# Engineering an antibody Fv against an Enterococcus bacteriocin immunity protein

The target is a bacteriocin immunity protein from Enterococcus: MDKESKQLVHALYNSLGSNHEENYVELKEVLMKVYKKLDKPINDDLVMSRLVNYIYFKNLTQKLKFTEEQNQIITKMNEIAKTAGVNNAYKGYLGSVSQFD

The starting Fv, numbered sequentially along each chain, is: VH: QVQLVQSGAEVKKPGASVKVSCKGSGYTFARYAIHWVRQAPGQRLEWIGEIDPDDGETYYNQKFKGRVTLTVDISASTAYMELSSLRSEDTAVYYCARGGDDPDSYKALAVWGQGTLVTVSS VL: DVVMTQSPLSLPVTPGEPASISCRSSQSVVDDFGFNRLNWYLQKPGQSPQLLIYGASNRASGVPDRFSGSGSGTDFTLKISRVEAEDVGVYYCMQSSSTSSTFGQGTKVEIK

The two are predicted to dock like this:
Amino acid sequence: MDKESKQLVHALYNSLGSNHEENYVELKEVLMKVYKKLDKPINDDLVMSRLVNYIYFKNLTQKLKFTEEQNQIITKMNEIAKTAGVNNAYKGYLGSVSQFD
Amino acid sequence: QVQLVQSGAEVKKPGASVKVSCKGSGYTFARYAIHWVRQAPGQRLEWIGEIDPDDGETYYNQKFKGRVTLTVDISASTAYMELSSLRSEDTAVYYCARGGDDPDSYKALAVWGQGTLVTVSS
Amino acid sequence: DVVMTQSPLSLPVTPGEPASISCRSSQSVVDDFGFNRLNWYLQKPGQSPQLLIYGASNRASGVPDRFSGSGSGTDFTLKISRVEAEDVGVYYCMQSSSTSSTFGQGTKVEIK
């Protein structure tokens, strides 16, 4: 659900606080870009699947660590992303910030 | 160091058009929507509209429907507001403003230009 | 369309005393992200407006802690715990949606 997606992105962003570590700073930038895309009246229904794939990729390769609460948020985001849009198979550019431009 | 600098005062006759510029510096211009707000003498602030420089998407206050056009020149880091078919009631200070850096602040007008006085008189 | 109503419209104050300004919206200002899109601005005499409070209660950078905001949904309050001479000016609330923004009428705060 689009409203639930917005609330989850907002919650994840806020949970990161003012962490200055480079990988977490990058994640906050990505979340900000996604937040703006979701706020538009019409948005790309692939944005959530791209976000979730980016997060999982960064977790696997750059050692982002999440609290239990954060993982619950990400799991819910993934559940929504799997049921949204017809083009989830392409998953976007894993790890790329520019896919959210 | 984030700044919005507006063009100078304008004097126009009824029926003419005016184009006010707003140059942003000290930040990545394309990342932030530019809002336009006016204030007639002794009156409240009035939101005119906004433009997203990244995709050119615009939203306008319905009061100005058909008379206002917002544009950007990303290479010049400059936003423009054009108001046509001017009336004496359009005499006001026109401000540009930019949102904040975070989701909680990006709809808040965190940075303001100095204002541009537009006077419409015979 | 959302109507924002401030009270009082004029607020004479004595320096050192508290001040309180009310803002009421005709519709909830809570957006789909769950955030109160209610902001407060101060316009000092002869100046551009400046952001004081965003999201009903968050102070903008550089704003003294004597300013605080509260409320949610449709009813909001700005408080100044101890008014200083530099606090004179017109205070505006503003709501924002994804496609529009609306200011209140303003509250003129002045030293009596």

Every structure and effect described here is a prediction, and none rests on a binding measurement.

## The VH loops and CDR-L1

Round 1 combines VH R31W and VH Y106K. VH R31 makes a backbone hydrogen bond with target K36, while VH Y106 lies against target M32, Y35, K36 and D39 and hydrogen-bonds to D39. The variant is predicted to bind far worse than the start, which remains the baseline. No reliable complex emerges. Losing the broad aromatic surface is a plausible cause, although either mutation could contribute.

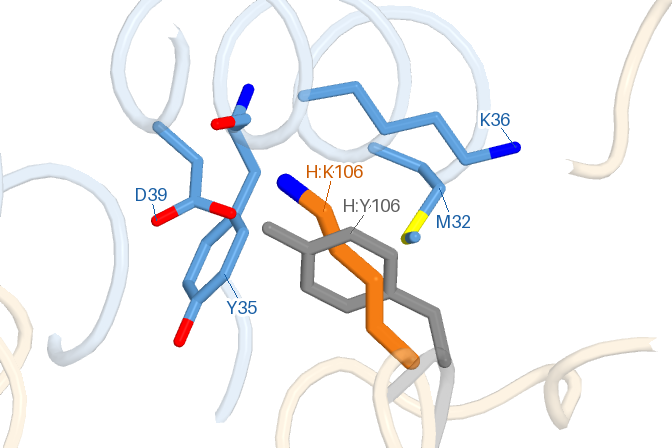
VH Y106K is overlaid on the baseline pose near target M32, Y35, K36 and D39, with the old side chain gray, the new one orange and target residues blue. Each close-up shows one of several predicted models, with close polar atoms joined by dashes; the text follows the consensus of the predictions, so the two can differ.

Round 2 makes VH D101W and VL F33Y. VH D101 grazes target M32; VL F33 contacts target K6, Y35, L38 and D39 and has a backbone hydrogen bond with H10. Predicted binding is about the same, and the baseline stays. The tryptophan covers target E29 and M32, the tyrosine shifts to target D2, K3, K6 and Q7, and VL D32 loses its salt bridge to target K6. Gains and losses may cancel.

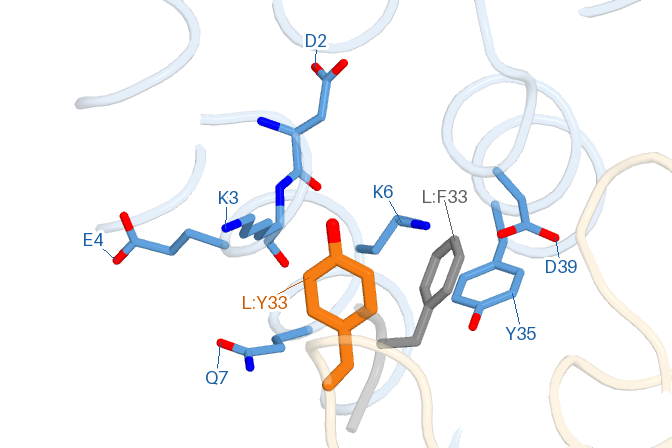
VL F33Y is shown with target D2, K3, K6, Q7, Y35 and D39.

Round 3 pairs VH D102W with VH Y106I. The aspartate touches and hydrogen-bonds to target Y13, and the tyrosine covers the target helix from M32 to D39. The pair underperforms badly in silico. Its placement is uncertain, but neither replacement is likely to reproduce the original hydrogen bond.

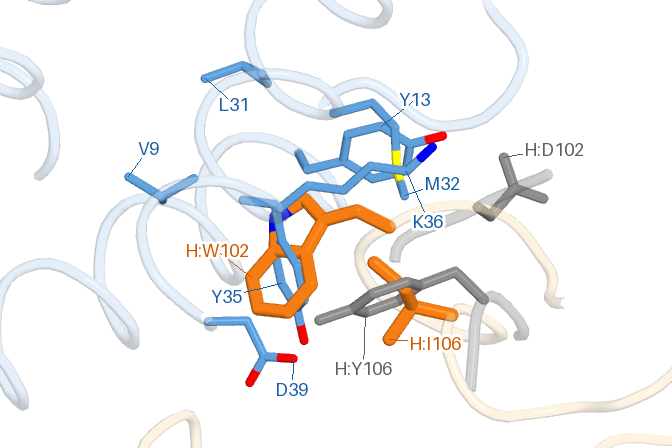
VH D102W and Y106I are overlaid on the baseline pose beside target Y13, M32, Y35, K36 and D39.

Round 4 reverses two charges with VH R31D and VL D32K. VH R31 bonds to target K36, while VL D32 contacts target K3 and forms a salt bridge with K6. A much weaker binder is expected. The modelled complex is unreliable, though repulsion between the new lysine and the two target lysines is a reasonable guess.

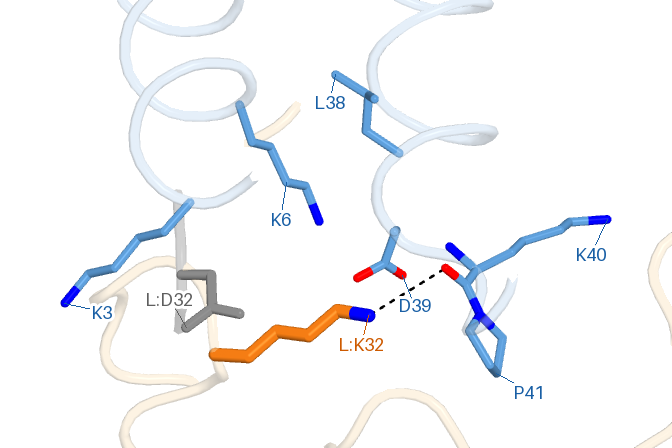
VL D32K is shown with target K3, K6, D39 and K40.

Round 5 introduces VH P103G and VL D32G. The proline nestles among target Y13, M32 and Y35, and the aspartate pairs with target K6. The variant is predicted to bind far worse. It has no well-defined placement; the glycines remove side-chain contacts and probably loosen both loops.

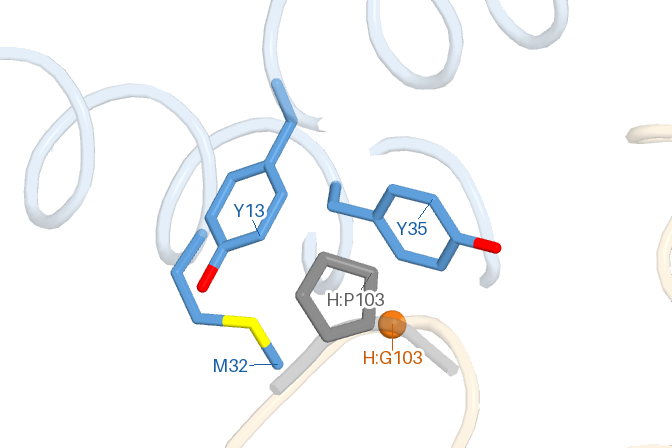
VH P103G is superimposed on the baseline pose with target Y13, M32 and Y35.

Round 6 tests VH D102K alone, replacing a hydrogen-bond partner of target Y13. It underperforms severely in silico. No trustworthy contacts can be read, but the single mutation isolates this position. Lysine cannot accept a hydrogen bond from the tyrosine hydroxyl, and its positive charge may suit this lysine-rich face poorly.

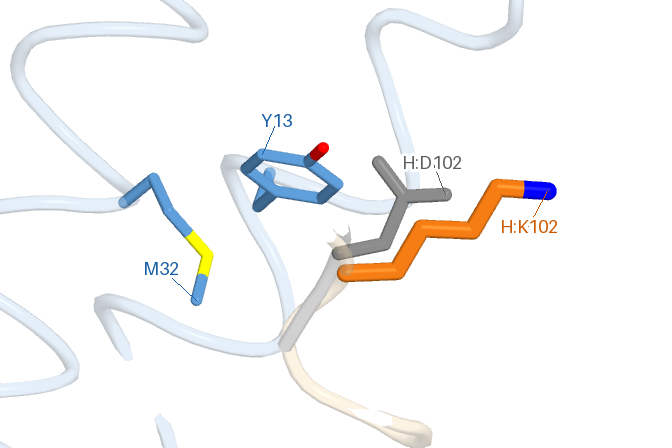
VH D102K is overlaid on the baseline pose near target Y13 and M32.

Round 7 makes VL F33K and VL R37W. The phenylalanine sits among target K6, Y35, L38 and D39, and the arginine hydrogen-bonds to target Y35. This is expected to be a far weaker binder. The complex is poorly defined; a positive charge beside target K6 and the loss of the arginine's bond could both matter.

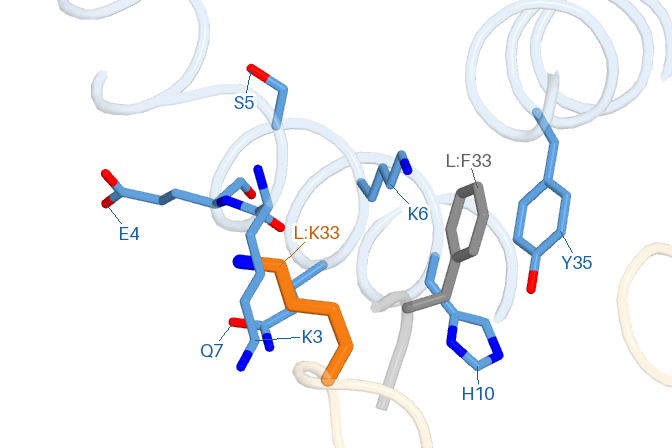
VL F33K is superimposed on the baseline pose near target K3, K6, Q7, H10 and Y35.

Round 8 combines VH Y106E and VL S98R. Both original residues touch target D39, with the tyrosine also covering M32, Y35 and K36. The variant is predicted to bind much worse. No dependable pose results, but glutamate would give up the ring's packing and bring a like charge toward target D39.

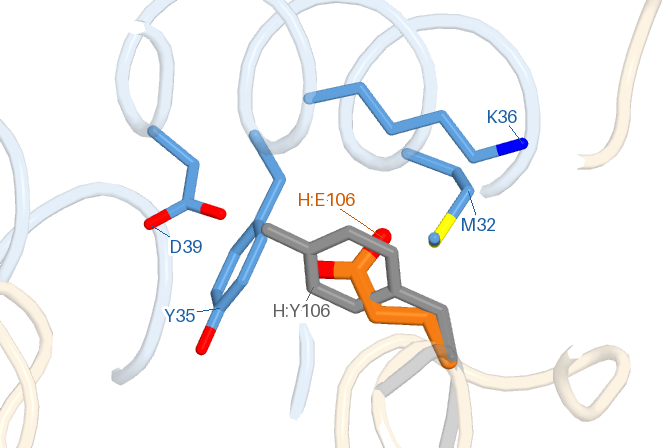
VH Y106E is overlaid on the baseline pose with target M32, Y35, K36 and D39.

## CDR-H2 and the loops around target H10

Round 9 makes VH D54H and VL F33Q. VH D54 only brushes target D101, whereas VL F33 rests against target K6, Y35, L38 and D39. The pair underperforms greatly in silico. Without a credible complex, the contacts cannot explain the loss or assign it to either mutation.

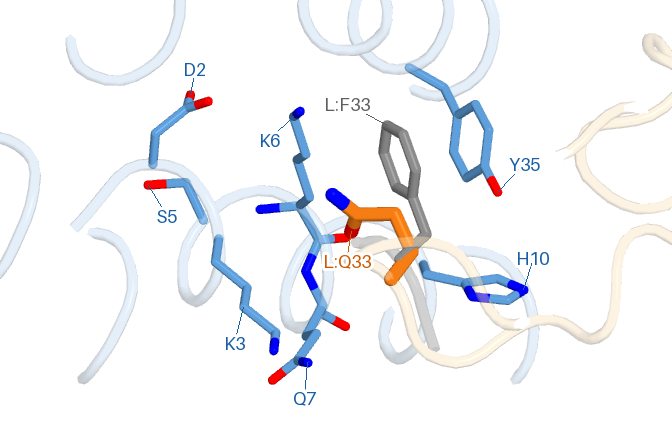
VL F33Q is overlaid on the baseline pose near target K3, K6, Q7, H10 and Y35.

Round 10 tests VH P103I, where proline contacts target Y13, M32 and Y35. The variant is predicted to bind about as well as the baseline and is not adopted. Isoleucine keeps those contacts and adds target H10, while VL R37 trades its bond to target Y35 for a salt bridge with D39, and some neighboring packing is lost. Nonpolar bulk seems sufficient here, even without the proline ring.

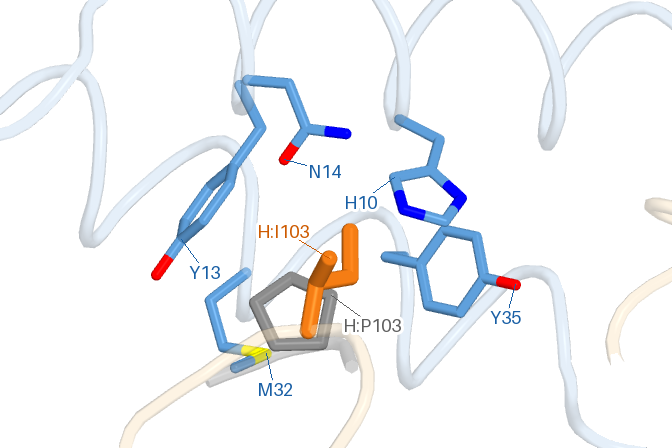
VH P103I is shown among target H10, Y13, N14, M32 and Y35.

Round 11 combines VH Y32T and VH D55L. The tyrosine has no lasting target contact, and the aspartate forms a salt bridge with target K40. The variant is predicted to bind better and becomes the baseline. The threonine also makes no lasting contact, but the leucine lies against target K36. VH D52 moves its salt bridge from target K40 to K36, and VH E57 settles against target K40. Leucine may relieve crowding of negative charge in CDR-H2 while covering a lysine's hydrocarbon stem, although its effect is not isolated.

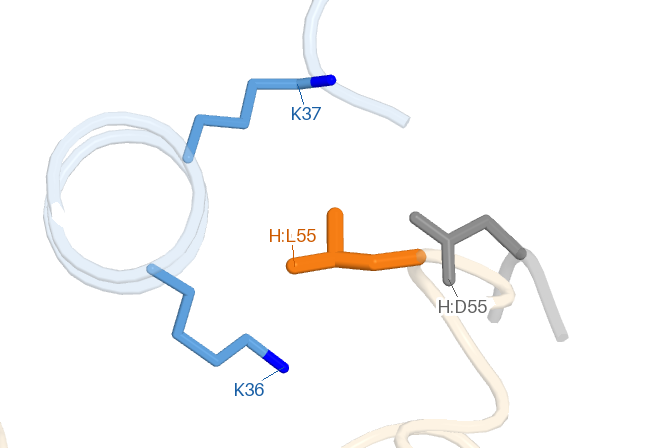
VH D55L is shown near target K36 and K37, with the old binder overlaid on the new pose.

Round 12 tests VL F33E, replacing the ring that contacts target K6, Y35, L38 and D39. It outperforms the baseline in silico and is carried forward. Glutamate touches target K6, Q7 and Y35 and hydrogen-bonds to H10 and Y35. These bonds, and a negative charge near target K6, apparently outweigh some lost packing and the approach of VL D32 to the like-charged target D39. A site occupied by an aromatic ring can still favor a polar group.

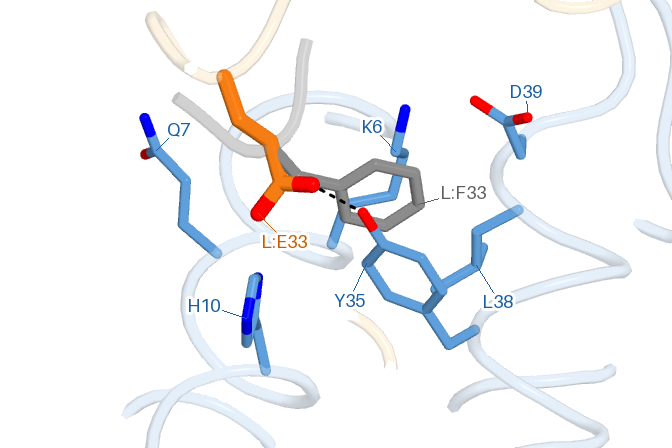
VL F33E is shown with target K6, Q7, H10, Y35, L38 and D39.

## CDR-H1, CDR-H3 and their neighbors

Round 13 makes VH R31W and VH Y106R. VH R31 now hydrogen-bonds to target Y13 as well as K36; VH Y106 covers target M32, Y35 and K36 and bonds to D39. The variant is expected to be a weaker binder and is set aside. Tryptophan contacts target E29 and M32 but loses the hydrogen bonds. The new arginine keeps target M32 and Y35 and forms a salt bridge with D39, yet leaves K36. The added contacts probably do not repay those lost.

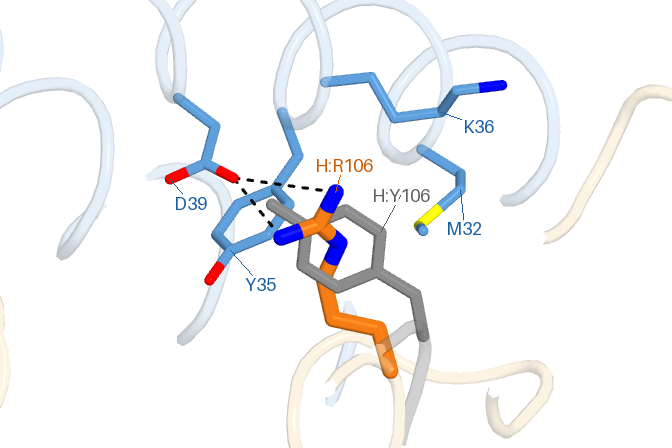
VH Y106R is shown beside target M32, Y35, K36 and D39.

Round 14 pairs VH L55G with VH D102E. In this baseline the leucine contacts target K36 and K40, and the aspartate bonds to target Y13. The pair underperforms in silico. Glycine makes no stable contact, and glutamate touches target Y13 without the hydrogen bond. Lost packing and an overlong acid may both contribute, despite a new salt bridge from VH R31 to target E29.

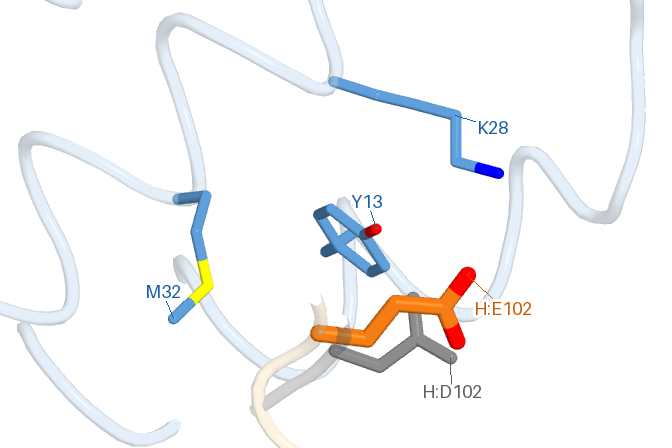
VH D102E is shown with target Y13, K28 and M32.

Round 15 introduces VH D54Q and VH Y106W. VH D54 now forms a salt bridge with target K36, though it lies near target D101; VH Y106 contacts target M32, Y35 and K36 and bonds to D39. The variant is predicted to bind far worse. Its pose is uncertain, but glutamine lacks the charge and the bulkier tryptophan lacks the hydroxyl, so either could be responsible.

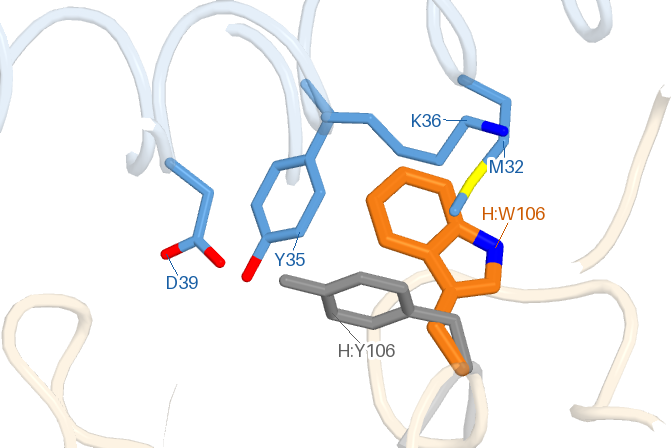
VH Y106W is overlaid on the baseline pose near target M32, Y35, K36 and D39.

Round 16 combines VH A30T and VL F35I. The alanine has no persistent target contact, and the phenylalanine leans on target H10. The variant is expected to be a stronger binder, and both mutations are kept. VH T30 gains a backbone hydrogen bond with target K36, VH R31 gains contact with target M32, and VL I35 only skims target H10. A small repositioning of CDR-H1 may explain the gain, but the two mutations are not tested separately.

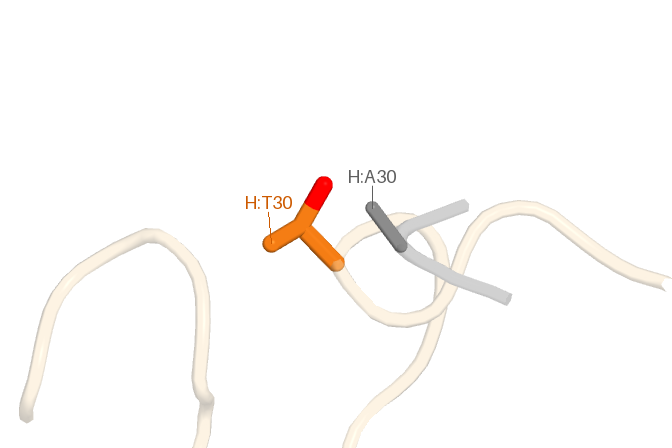
VH A30T is shown, with no target residue near enough to be drawn.

## The complete interface

The best design carries VH A30T, Y32T and D55L with VL F33E and F35I. It is predicted to bind far better than the start, through a confidently modelled interface.

Its sequence is: VH: QVQLVQSGAEVKKPGASVKVSCKGSGYTFTRTAIHWVRQAPGQRLEWIGEIDPDLGETYYNQKFKGRVTLTVDISASTAYMELSSLRSEDTAVYYCARGGDDPDSYKALAVWGQGTLVTVSS VL: DVVMTQSPLSLPVTPGEPASISCRSSQSVVDDEGINRLNWYLQKPGQSPQLLIYGASNRASGVPDRFSGSGSGTDFTLKISRVEAEDVGVYYCMQSSSTSSTFGQGTKVEIK

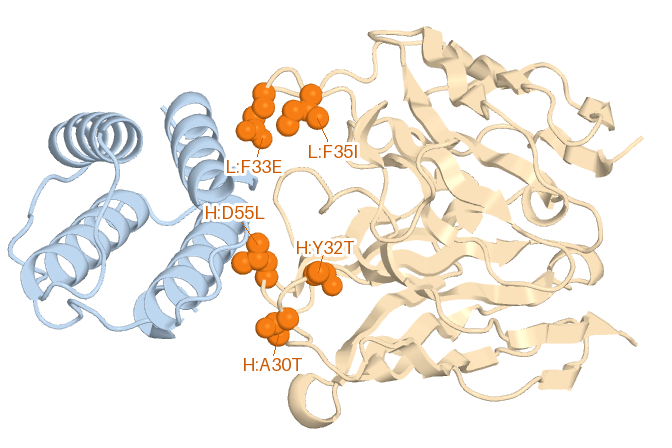
The final complex shows the target in pale blue, the binder in pale orange and the side chains that differ from the start as orange spheres.

The predictions favor a CDR-H3 that covers target Y13, M32 and Y35, with a short acid at VH 102, proline or isoleucine at VH 103, and a tyrosine at VH 106 that reaches target D39. Every variant replacing that tyrosine is predicted to bind worse, although each carries a second mutation.

Around this center, they favor acids facing the target's lysines and hydrogen-bond donors. VH D52, D54 and E57 meet target K36 and K40, with nonpolar VH L55 alongside. VL D32 pairs with target K6, VL E33 with target H10 and Y35, and VH D104 with target H10 and N14. VH T30, VH R31 and VL R37 add hydrogen bonds, and VH K107 balances target D39.

The models argue against lysine at VH 102 and, less directly, against positive charge near target K6, glycine at contacting positions, and large aromatic residues that displace hydrogen bonds.